# Designing a minibinder for a bacterial nucleotidyltransferase domain protein

The target is a bacterial polymerase beta nucleotidyltransferase domain-containing protein.

Target sequence: MKDLISFFRRRRKIAAVYLFGSTATGRDHRGSDLDLAIVSKKRLSESERLALETELSSLLQRDVDLIVFGQATPLLQHQILKYGRLICENDPEERIRQEVQARTEYLDTRYLFREIPG

Starting binder sequence: SEEEEEDEKLSPEEKEKLIRDMRLRAKYEGISMLKRLKAKGIPREVIDAFEKFHEEKMEELKKSKDAKVVRKIFDMYMAVAEKYQKILESQ

A model of the two together, with the target as the first chain:
Amino acid sequence: MKDLISFFRRRRKIAAVYLFGSTATGRDHRGSDLDLAIVSKKRLSESERLALETELSSLLQRDVDLIVFGQATPLLQHQILKYGRLICENDPEERIRQEVQARTEYLDTRYLFREIPG
Amino acid sequence: SEEEEEDEKLSPEEKEKLIRDMRLRAKYEGISMLKRLKAKGIPREVIDAFEKFHEEKMEELKKSKDAKVVRKIFDMYMAVAEKYQKILESQ
């Protein structure tokens, strides 16, 4: 965990990191991936995301699922904010800005799906 | 309240972060709300009412260093913002 936090503290374009999934809720079991969501100031391409994910897996000697928070679906963003745990914060203002944006998009998405017939 | 009870357990450093976060969350909620109200063509009088409320609450949030006071202001801010969200949803 300290290696993970140190890794992200050096990366100023990463505003925050959430731990989520079974590890965040304390229900870890053998074979569980480490689920991480990063709040990035810049959009990451799929290849950039994969490269970062691979580097983290090597550093931690564990399978890592890396999500870019601002690029995830509204439902996943909502779940990360509700059940996840903030483990690193480099830029509180950018983190909060993206959290508010995610909440807004979630409310809009929930409304649209409520209106769609069966 | 449950939030006030949890706030009282926080260290002074944790309370400072909580106050900072509530101020930032209200700031960005207001920016987002005003943008969306304008984009939906909500009547100017309604937008002006929210903008005035937002400015007043930002000043109140800035003045207080007490987590209980900031929480109370923040909760009122979010309750009002939710009413405006319902107006957006009714359009």
């Amino acid at each position: 965990m300290k290696d993970l936090i140190s890794f992200f503290r050096r990366r100023r374009k990463i505003a925050a990191v959430y731990l989520f999934g079974s590890t965040a809720t304390g229900r870890d079991h053998r074979g569980s991936d480490l689920d991480l969501a990063i709040v990035s100031k810049k959009r990451l391409s799929e290849s950039e995301r994969l490269a970062l994910e691979t580097e983290l897996s090597s550093l931690l000697q564990r399978d890592v699922d890396l999500i870019v928070f601002g690029q995830a679906t509204p439902l996943l963003q909502h779940q990360i904010l509700k059940y996840g745990r903030l483990i690193c914060e480099n830029d509180p203002e950018e983190r909060i800005r993206q959290e508010v944006q995610a909440r807004t998009e979630y409310l809009d998405t929930r409304y649209l799906f409520r209106e769609i017939p069966g | 309240s449950e939030e006030e009870e949890e706030d009282e357990k926080l260290s002074p450093e944790e309370k400072e972060k909580l106050i900072r976060d509530m101020r930032l969350r209200a700031k960005y909620e207001g920016i987002s709300m005003l943008k969306r109200l304008k984009a939906k063509g909500i009547p100017r009088e309604v937008i002006d009412a929210f903008e005035k409320f937002h400015e007043e609450k930002m000043e109140e949030l800035k003045k207080s260093k007490d987590a209980k006071v900031v929480r109370k202001i923040f909760d009122m801010y979010m309750a009002v913002a939710e009413k405006y969200q319902k107006i957006l949803e009714s359009q």

All structures and outcomes described here are computed predictions, and none comes from an experiment.

## Helix 2 and the end of helix 4

What happens when the starting binder takes L to A at position 18, in helix 2?

Prediction: The modelled interaction gets stronger, and this candidate becomes the incumbent, the design on which further substitutions are made. Neither side chain has a steady contact with the target, so the contacts do not explain the gain.

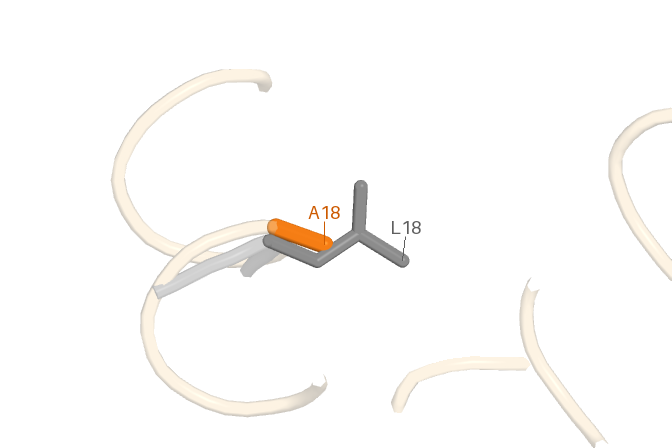
L to A at binder position 18, with the old side chain gray and the new one orange; target residues, blue in close-ups, are too distant to appear here. These views use one predicted model apiece and draw its polar contacts as dashes; only those that persist from model to model count as bonds in the text.

How does the incumbent respond to R to Y at position 25, in helix 2?

Prediction: The modelled interaction weakens, so R25 stays. Tyrosine still lies against target I96 and V100, but it is uncharged and gives up arginine's salt bridge to target E99. That loss may be part of the cost.

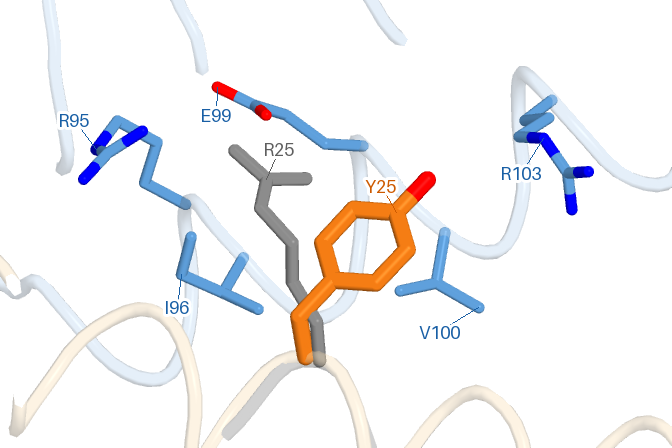
R to Y at binder position 25, with target R95, I96, E99 and V100.

What follows from combining D to E at position 21 and Y to W at position 28, in helix 2, with E to F at position 89, in helix 4?

Prediction: The modelled interaction gets much weaker, and the incumbent stands. Binder E21 keeps the salt bridge to target R95, and binder W28 keeps tyrosine's contacts with target E93, R97 and V100. Binder F89 rests against target D108 and Y111 but loses the backbone hydrogen bond to the latter. Elsewhere, binder K17 replaces R20 as the partner of the target's own E89, and binder R36 pairs with target D108. No single substitution can be blamed.

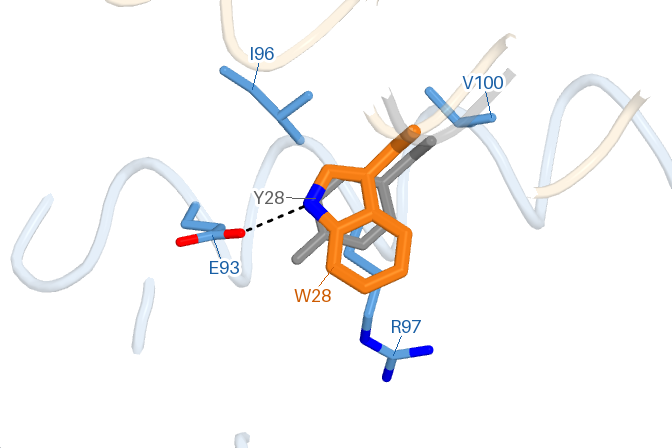
Y to W at binder position 28, with target E93, I96, R97 and V100.

What does Q to R at position 85, near the end of helix 4, do?

Prediction: It makes the modelled interaction much weaker and is dropped. Glutamine only grazes target D108, and arginine brushes target L107 and D108 without forming a salt bridge. Binder R36 gains one to that aspartate, while binder E89 loses its backbone hydrogen bond to target Y111. The longer side chain may disturb how this helix end sits.

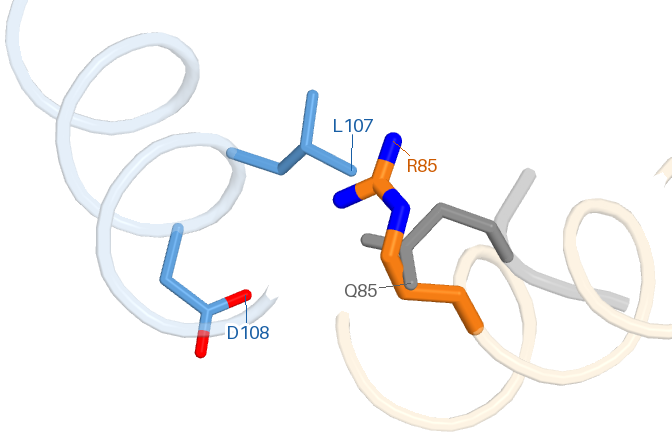
Q to R at binder position 85, beside target L107 and D108.

How does a candidate fare with L to F at position 24 and Y to D at position 28, in helix 2, plus E to K at position 89, in helix 4?

Prediction: The modelled interaction is much weaker, and none of these is kept. The binder can no longer be placed reliably, so its new contacts are unknown. In the incumbent, L24 and Y28 cover target P92, E93, I96, R97 and V100, while binder E89 meets target Y111. Aspartate would plausibly cover less and repel target E93, but its effect is not isolated.

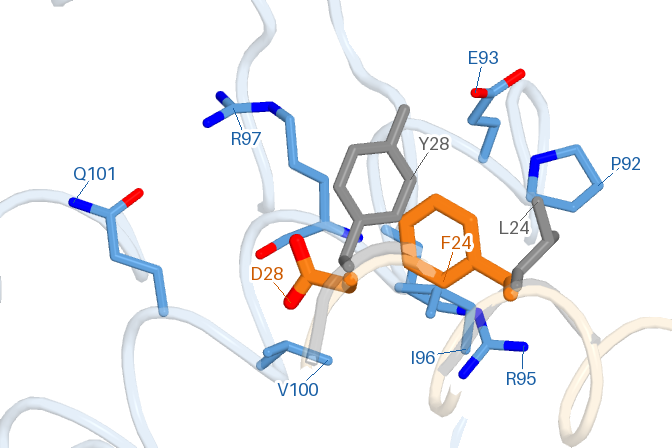
Y to D at binder position 28 and L to F at position 24, overlaid on the incumbent's pose with target P92, E93, I96, R97 and V100.

What is the effect of Q to Y at position 85, in helix 4?

Prediction: The modelled interaction gets weaker, so Q85 remains. Tyrosine trades a glancing contact with target D108 for packing against target L107, and binder R36 again pairs with target D108. A ring beside leucine looks chemically reasonable, and these contacts do not account for the decline.

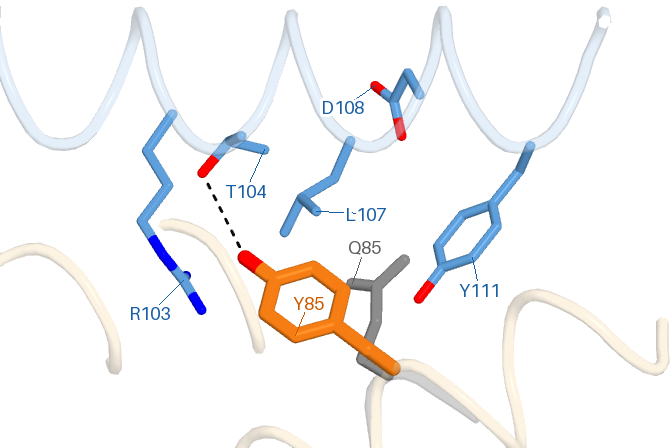
Q to Y at binder position 85, with target T104, L107, D108 and Y111.

## The stretch of helix 2 facing target I96

What comes of R to K at position 25?

Prediction: A much weaker modelled interaction results, and arginine is retained. Lysine preserves the salt bridge to target E99 and the packing against target I96, but loses contact with target V100. Since it fares worse than tyrosine, charge alone seems insufficient. Arginine may suit this site because it combines charge with a long reach and a broad, flat tip.

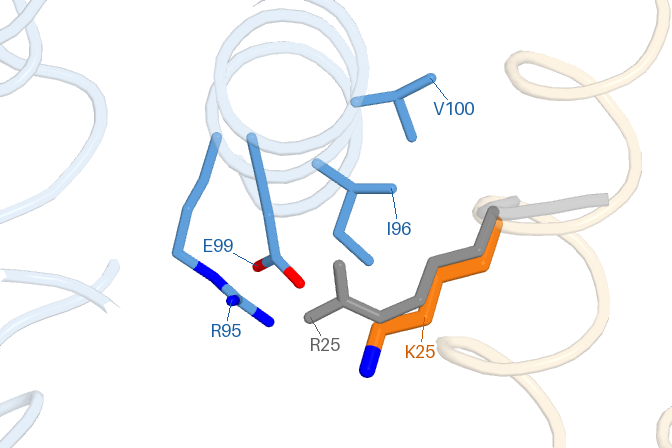
R to K at binder position 25, with target R95, I96, E99 and V100.

What if R to F at position 20, D to Q at position 21 and K to Y at position 27 come together?

Prediction: The modelled interaction weakens sharply, leaving the incumbent in place. Binder R20, D21 and K27 form salt bridges to target E89, R95 and E93, respectively, which neutral replacements cannot do. Their combined loss is a plausible cause, although the candidate has no dependable bound arrangement to inspect.

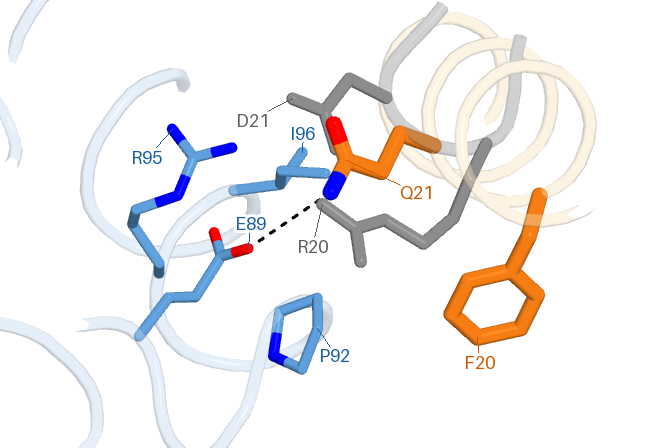
D to Q at binder position 21 and R to F at position 20, with target E89, P92, R95 and I96.

How do D to E at position 21, L to I at position 24 and R to L at position 25 perform as a set?

Prediction: They leave the modelled interaction much weaker and are discarded. The original residues pair with target R95 and E99 and surround target I96, whereas the candidate's placement is too uncertain to assign contacts. Losing binder R25 is a reasonable suspect, given the single substitutions there, but the other changes may contribute.

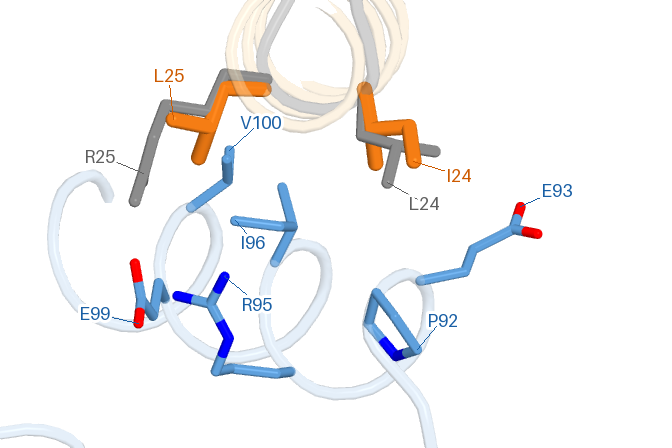
L to I at binder position 24 and R to L at position 25, overlaid on the incumbent's pose with target P92, E93, I96 and E99.

## The body of helix 4

What happens with V to T at position 69?

Prediction: The modelled interaction strengthens, and T69 joins A18 in the new incumbent. Neither valine nor the similarly sized but more polar threonine steadily touches the target. A hydrogen bond appears between binder S32 and target T104, so the benefit may be indirect, perhaps through a small shift of the helices.

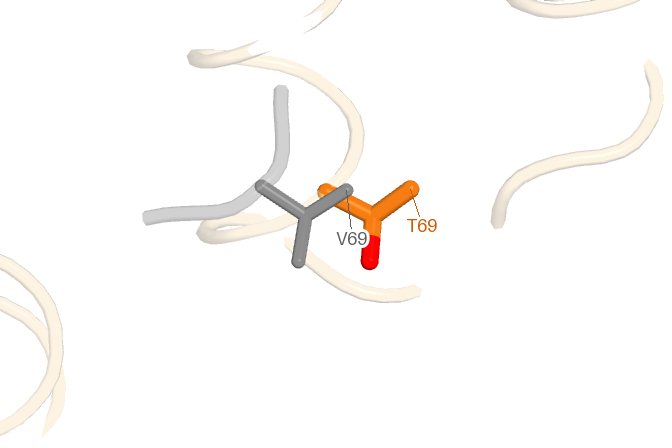
V to T at binder position 69, with no target residue near enough to draw.

What is the result of M to D at position 76, A to V at position 81 and E to D at position 82?

Prediction: The modelled interaction gets stronger, and all three pass into the incumbent. Positions 76 and 81 have no steady target contact before or after. Binder D82 forms a salt bridge to target R103 that the longer glutamate lacks, and binder E29 now nestles against target V100 and R103. A better fit around that arginine may explain the gain, but the credit belongs to the set.

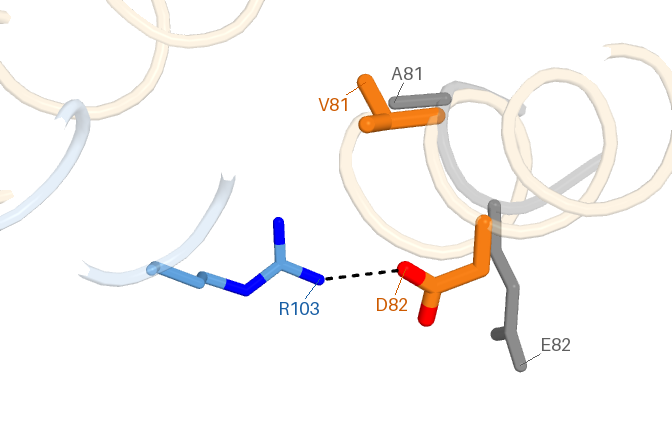
E to D at binder position 82 and A to V at position 81, with target R103.

## The contact face of helix 2 and its helix 4 neighbours

What does L to I at position 24, in helix 2, do on its own?

Prediction: The modelled interaction is about the same, and the incumbent keeps L24. Isoleucine touches the same target residues, P92, E93 and I96, although binder E29 loses its packing against target R103. The site appears to accept either shape of this medium-sized hydrophobic side chain.

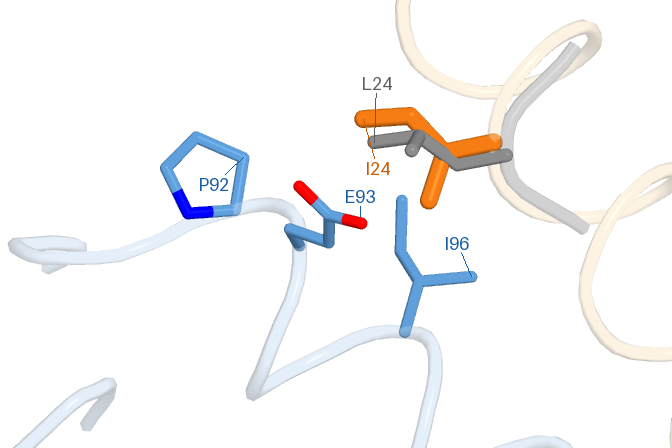
L to I at binder position 24, with target P92, E93 and I96.

And what about Y to I at position 28, one turn along the helix?

Prediction: Here the modelled interaction gets much weaker, so Y28 stays. Isoleucine keeps target R97 and V100 as neighbours and adds target I96, but loses both the hydrogen bond and the packing with target E93. Binder E29 also stops packing against target R103. Tyrosine probably fits because its ring covers nonpolar surface while its hydroxyl can reach a polar partner.

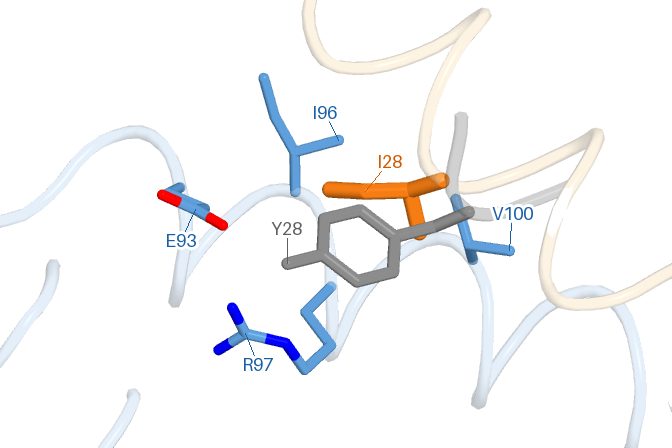
Y to I at binder position 28, with target E93, I96, R97 and V100.

How does R to T at position 20, in helix 2, turn out?

Prediction: The modelled interaction is essentially unchanged, and the substitution is not adopted. Threonine gives up arginine's salt bridge to target E89, its packing against target P92 and its closeness to the like charge of target R95. Binder K17 takes over the salt bridge, which may compensate.

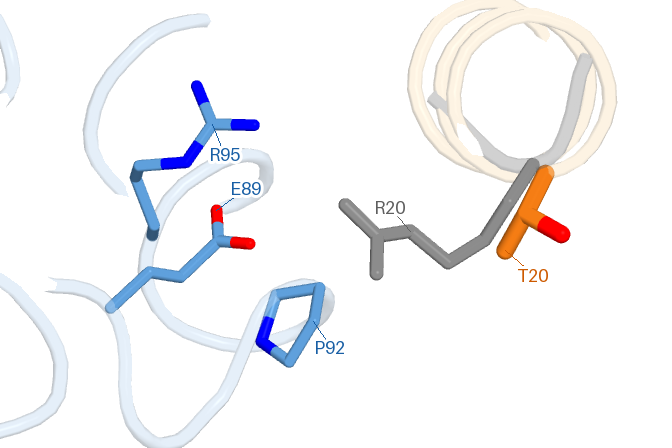
R to T at binder position 20, with target E89, P92 and R95.

What happens when K to E at position 27 and Y to G at position 28, in helix 2, accompany Q to E at position 85, in helix 4?

Prediction: The modelled interaction becomes far weaker, and the incumbent holds. Binder E27 loses lysine's salt bridge to target E93, and G28, lacking a side chain, merely skims target V100. Binder E85 stays against target L107 and exchanges a hydrogen bond to target D108 for one to target Y111, against which it also rests. The helix 2 losses probably outweigh anything gained there.

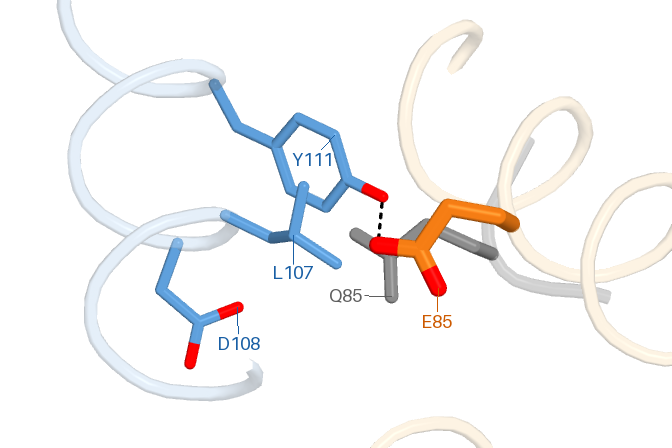
Q to E at binder position 85, with target L107, D108 and Y111.

How does helix 2 respond to R to W at position 25, K to R at position 27 and Y to W at position 28?

Prediction: This candidate has a much weaker modelled interaction and is set aside. Binder R27 preserves the salt bridge to target E93. Both tryptophans lie against the target, but W25 lacks the salt bridge to target E99 and W28 lacks the hydrogen bond to target E93. Packing between binder E29 and target R103 also goes. Added bulk seems a poor replacement for these polar contacts, though the effects cannot be separated.

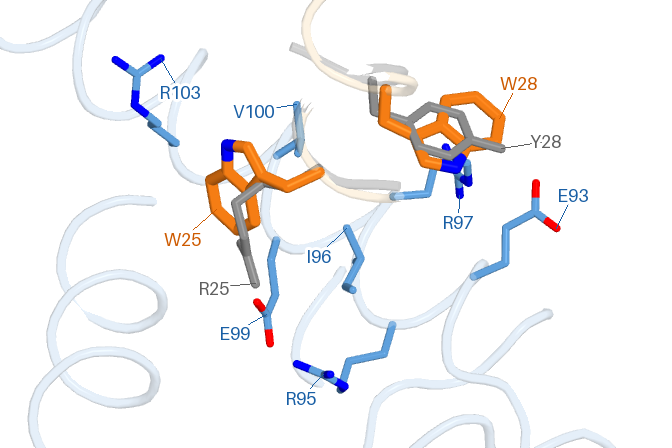
R to W at binder position 25 and Y to W at position 28, with target E93, I96, R97, E99 and V100.

What follows from L to A at position 24, in helix 2, with M to W at position 78 and Q to N at position 85, in helix 4?

Prediction: The modelled interaction weakens greatly, and nothing is carried forward. Binder A24 reaches only target I96, losing P92 and E93. Binder W78 loses methionine's faint contact with target R103, and N85 loses glutamine's contacts with target L107 and D108. Binder K17 replaces R20 opposite target E89, and binder E29 no longer packs against target R103. Thinner contact along both helices is a likely cause.

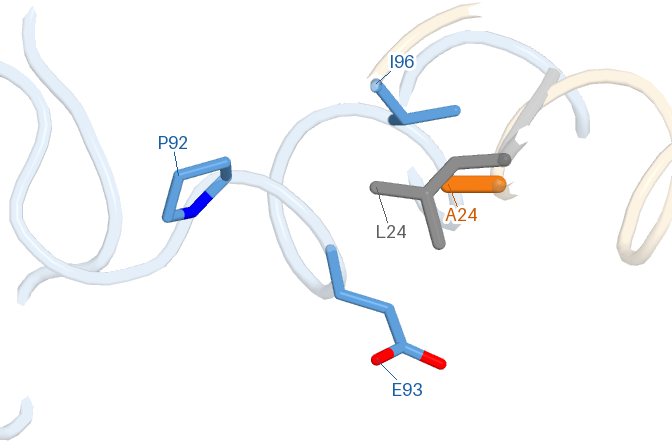
L to A at binder position 24, with target P92, E93 and I96.

What if helix 2 takes R to A at position 25, E to D at position 29 and R to M at position 36?

Prediction: The modelled interaction is far weaker, so the incumbent remains. No trustworthy pose emerges. The original residues form salt bridges to target E99, R103 and D108, respectively. Removing the positive charges and shortening the acidic side chain could undo that pairing along the target helix.

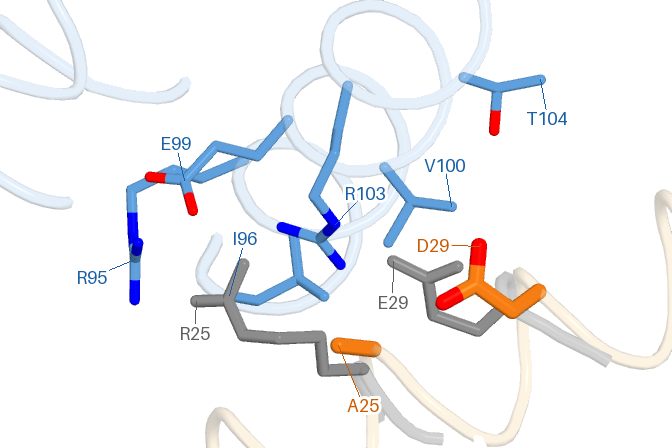
E to D at binder position 29 and R to A at position 25, with target I96, E99, V100 and R103.

What is the effect of L to E at position 24, in helix 2?

Prediction: The modelled interaction gets much weaker, and leucine is kept. L24 sits against target P92, E93 and I96, while the glutamate candidate cannot be positioned with confidence. A negative charge is probably costly against that largely nonpolar patch, especially beside target E93.

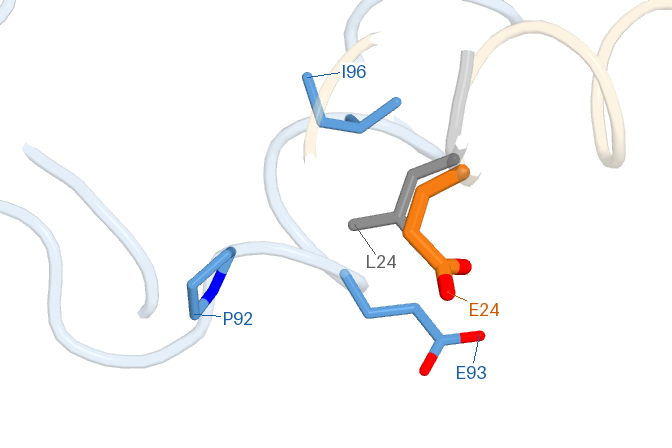
L to E at binder position 24, overlaid on the incumbent's pose with target P92, E93 and I96.

## The whole interface

The best design carries L to A at position 18, V to T at position 69, M to D at position 76, A to V at position 81 and E to D at position 82. Its modelled interaction is much stronger than the starting binder's, and its interface is predicted with confidence.

Final binder sequence: SEEEEEDEKLSPEEKEKAIRDMRLRAKYEGISMLKRLKAKGIPREVIDAFEKFHEEKMEELKKSKDAKTVRKIFDDYMAVVDKYQKILESQ

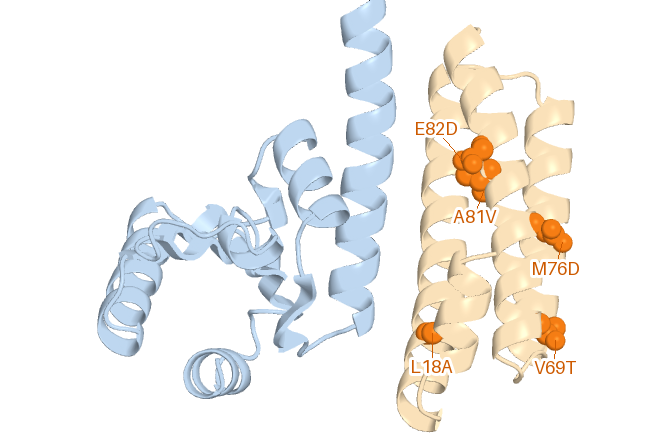
The final complex, with the target pale blue, the binder pale orange and the side chains that differ from the start as orange spheres.

The predictions favor a binder whose helix 2 covers target P92, I96 and V100. That calls for a medium-sized hydrophobic side chain at position 24, either leucine or isoleucine, arginine at position 25 to pack and pair with target E99, and tyrosine at position 28 to pack and hydrogen bond with target E93.

Around this core, the favored design has complementary charges: binder D21 with target R95, binder K27 with target E93, binder E29 and D82 with target R103, and binder R36 with target D108. These positions change only in combinations, so their individual worth is uncertain, while binder R20 appears replaceable with K17 nearby. On helix 4, glutamine is preferred at position 85, beside target L107 and D108, and binder E89 meets target Y111.

The predictions disfavor a negative charge at position 24, lysine or tyrosine at 25, isoleucine at 28, arginine or tyrosine at 85, and removing several salt bridges together. All the computed gains come from keeping the established contact residues and changing positions that have no steady target contact beforehand.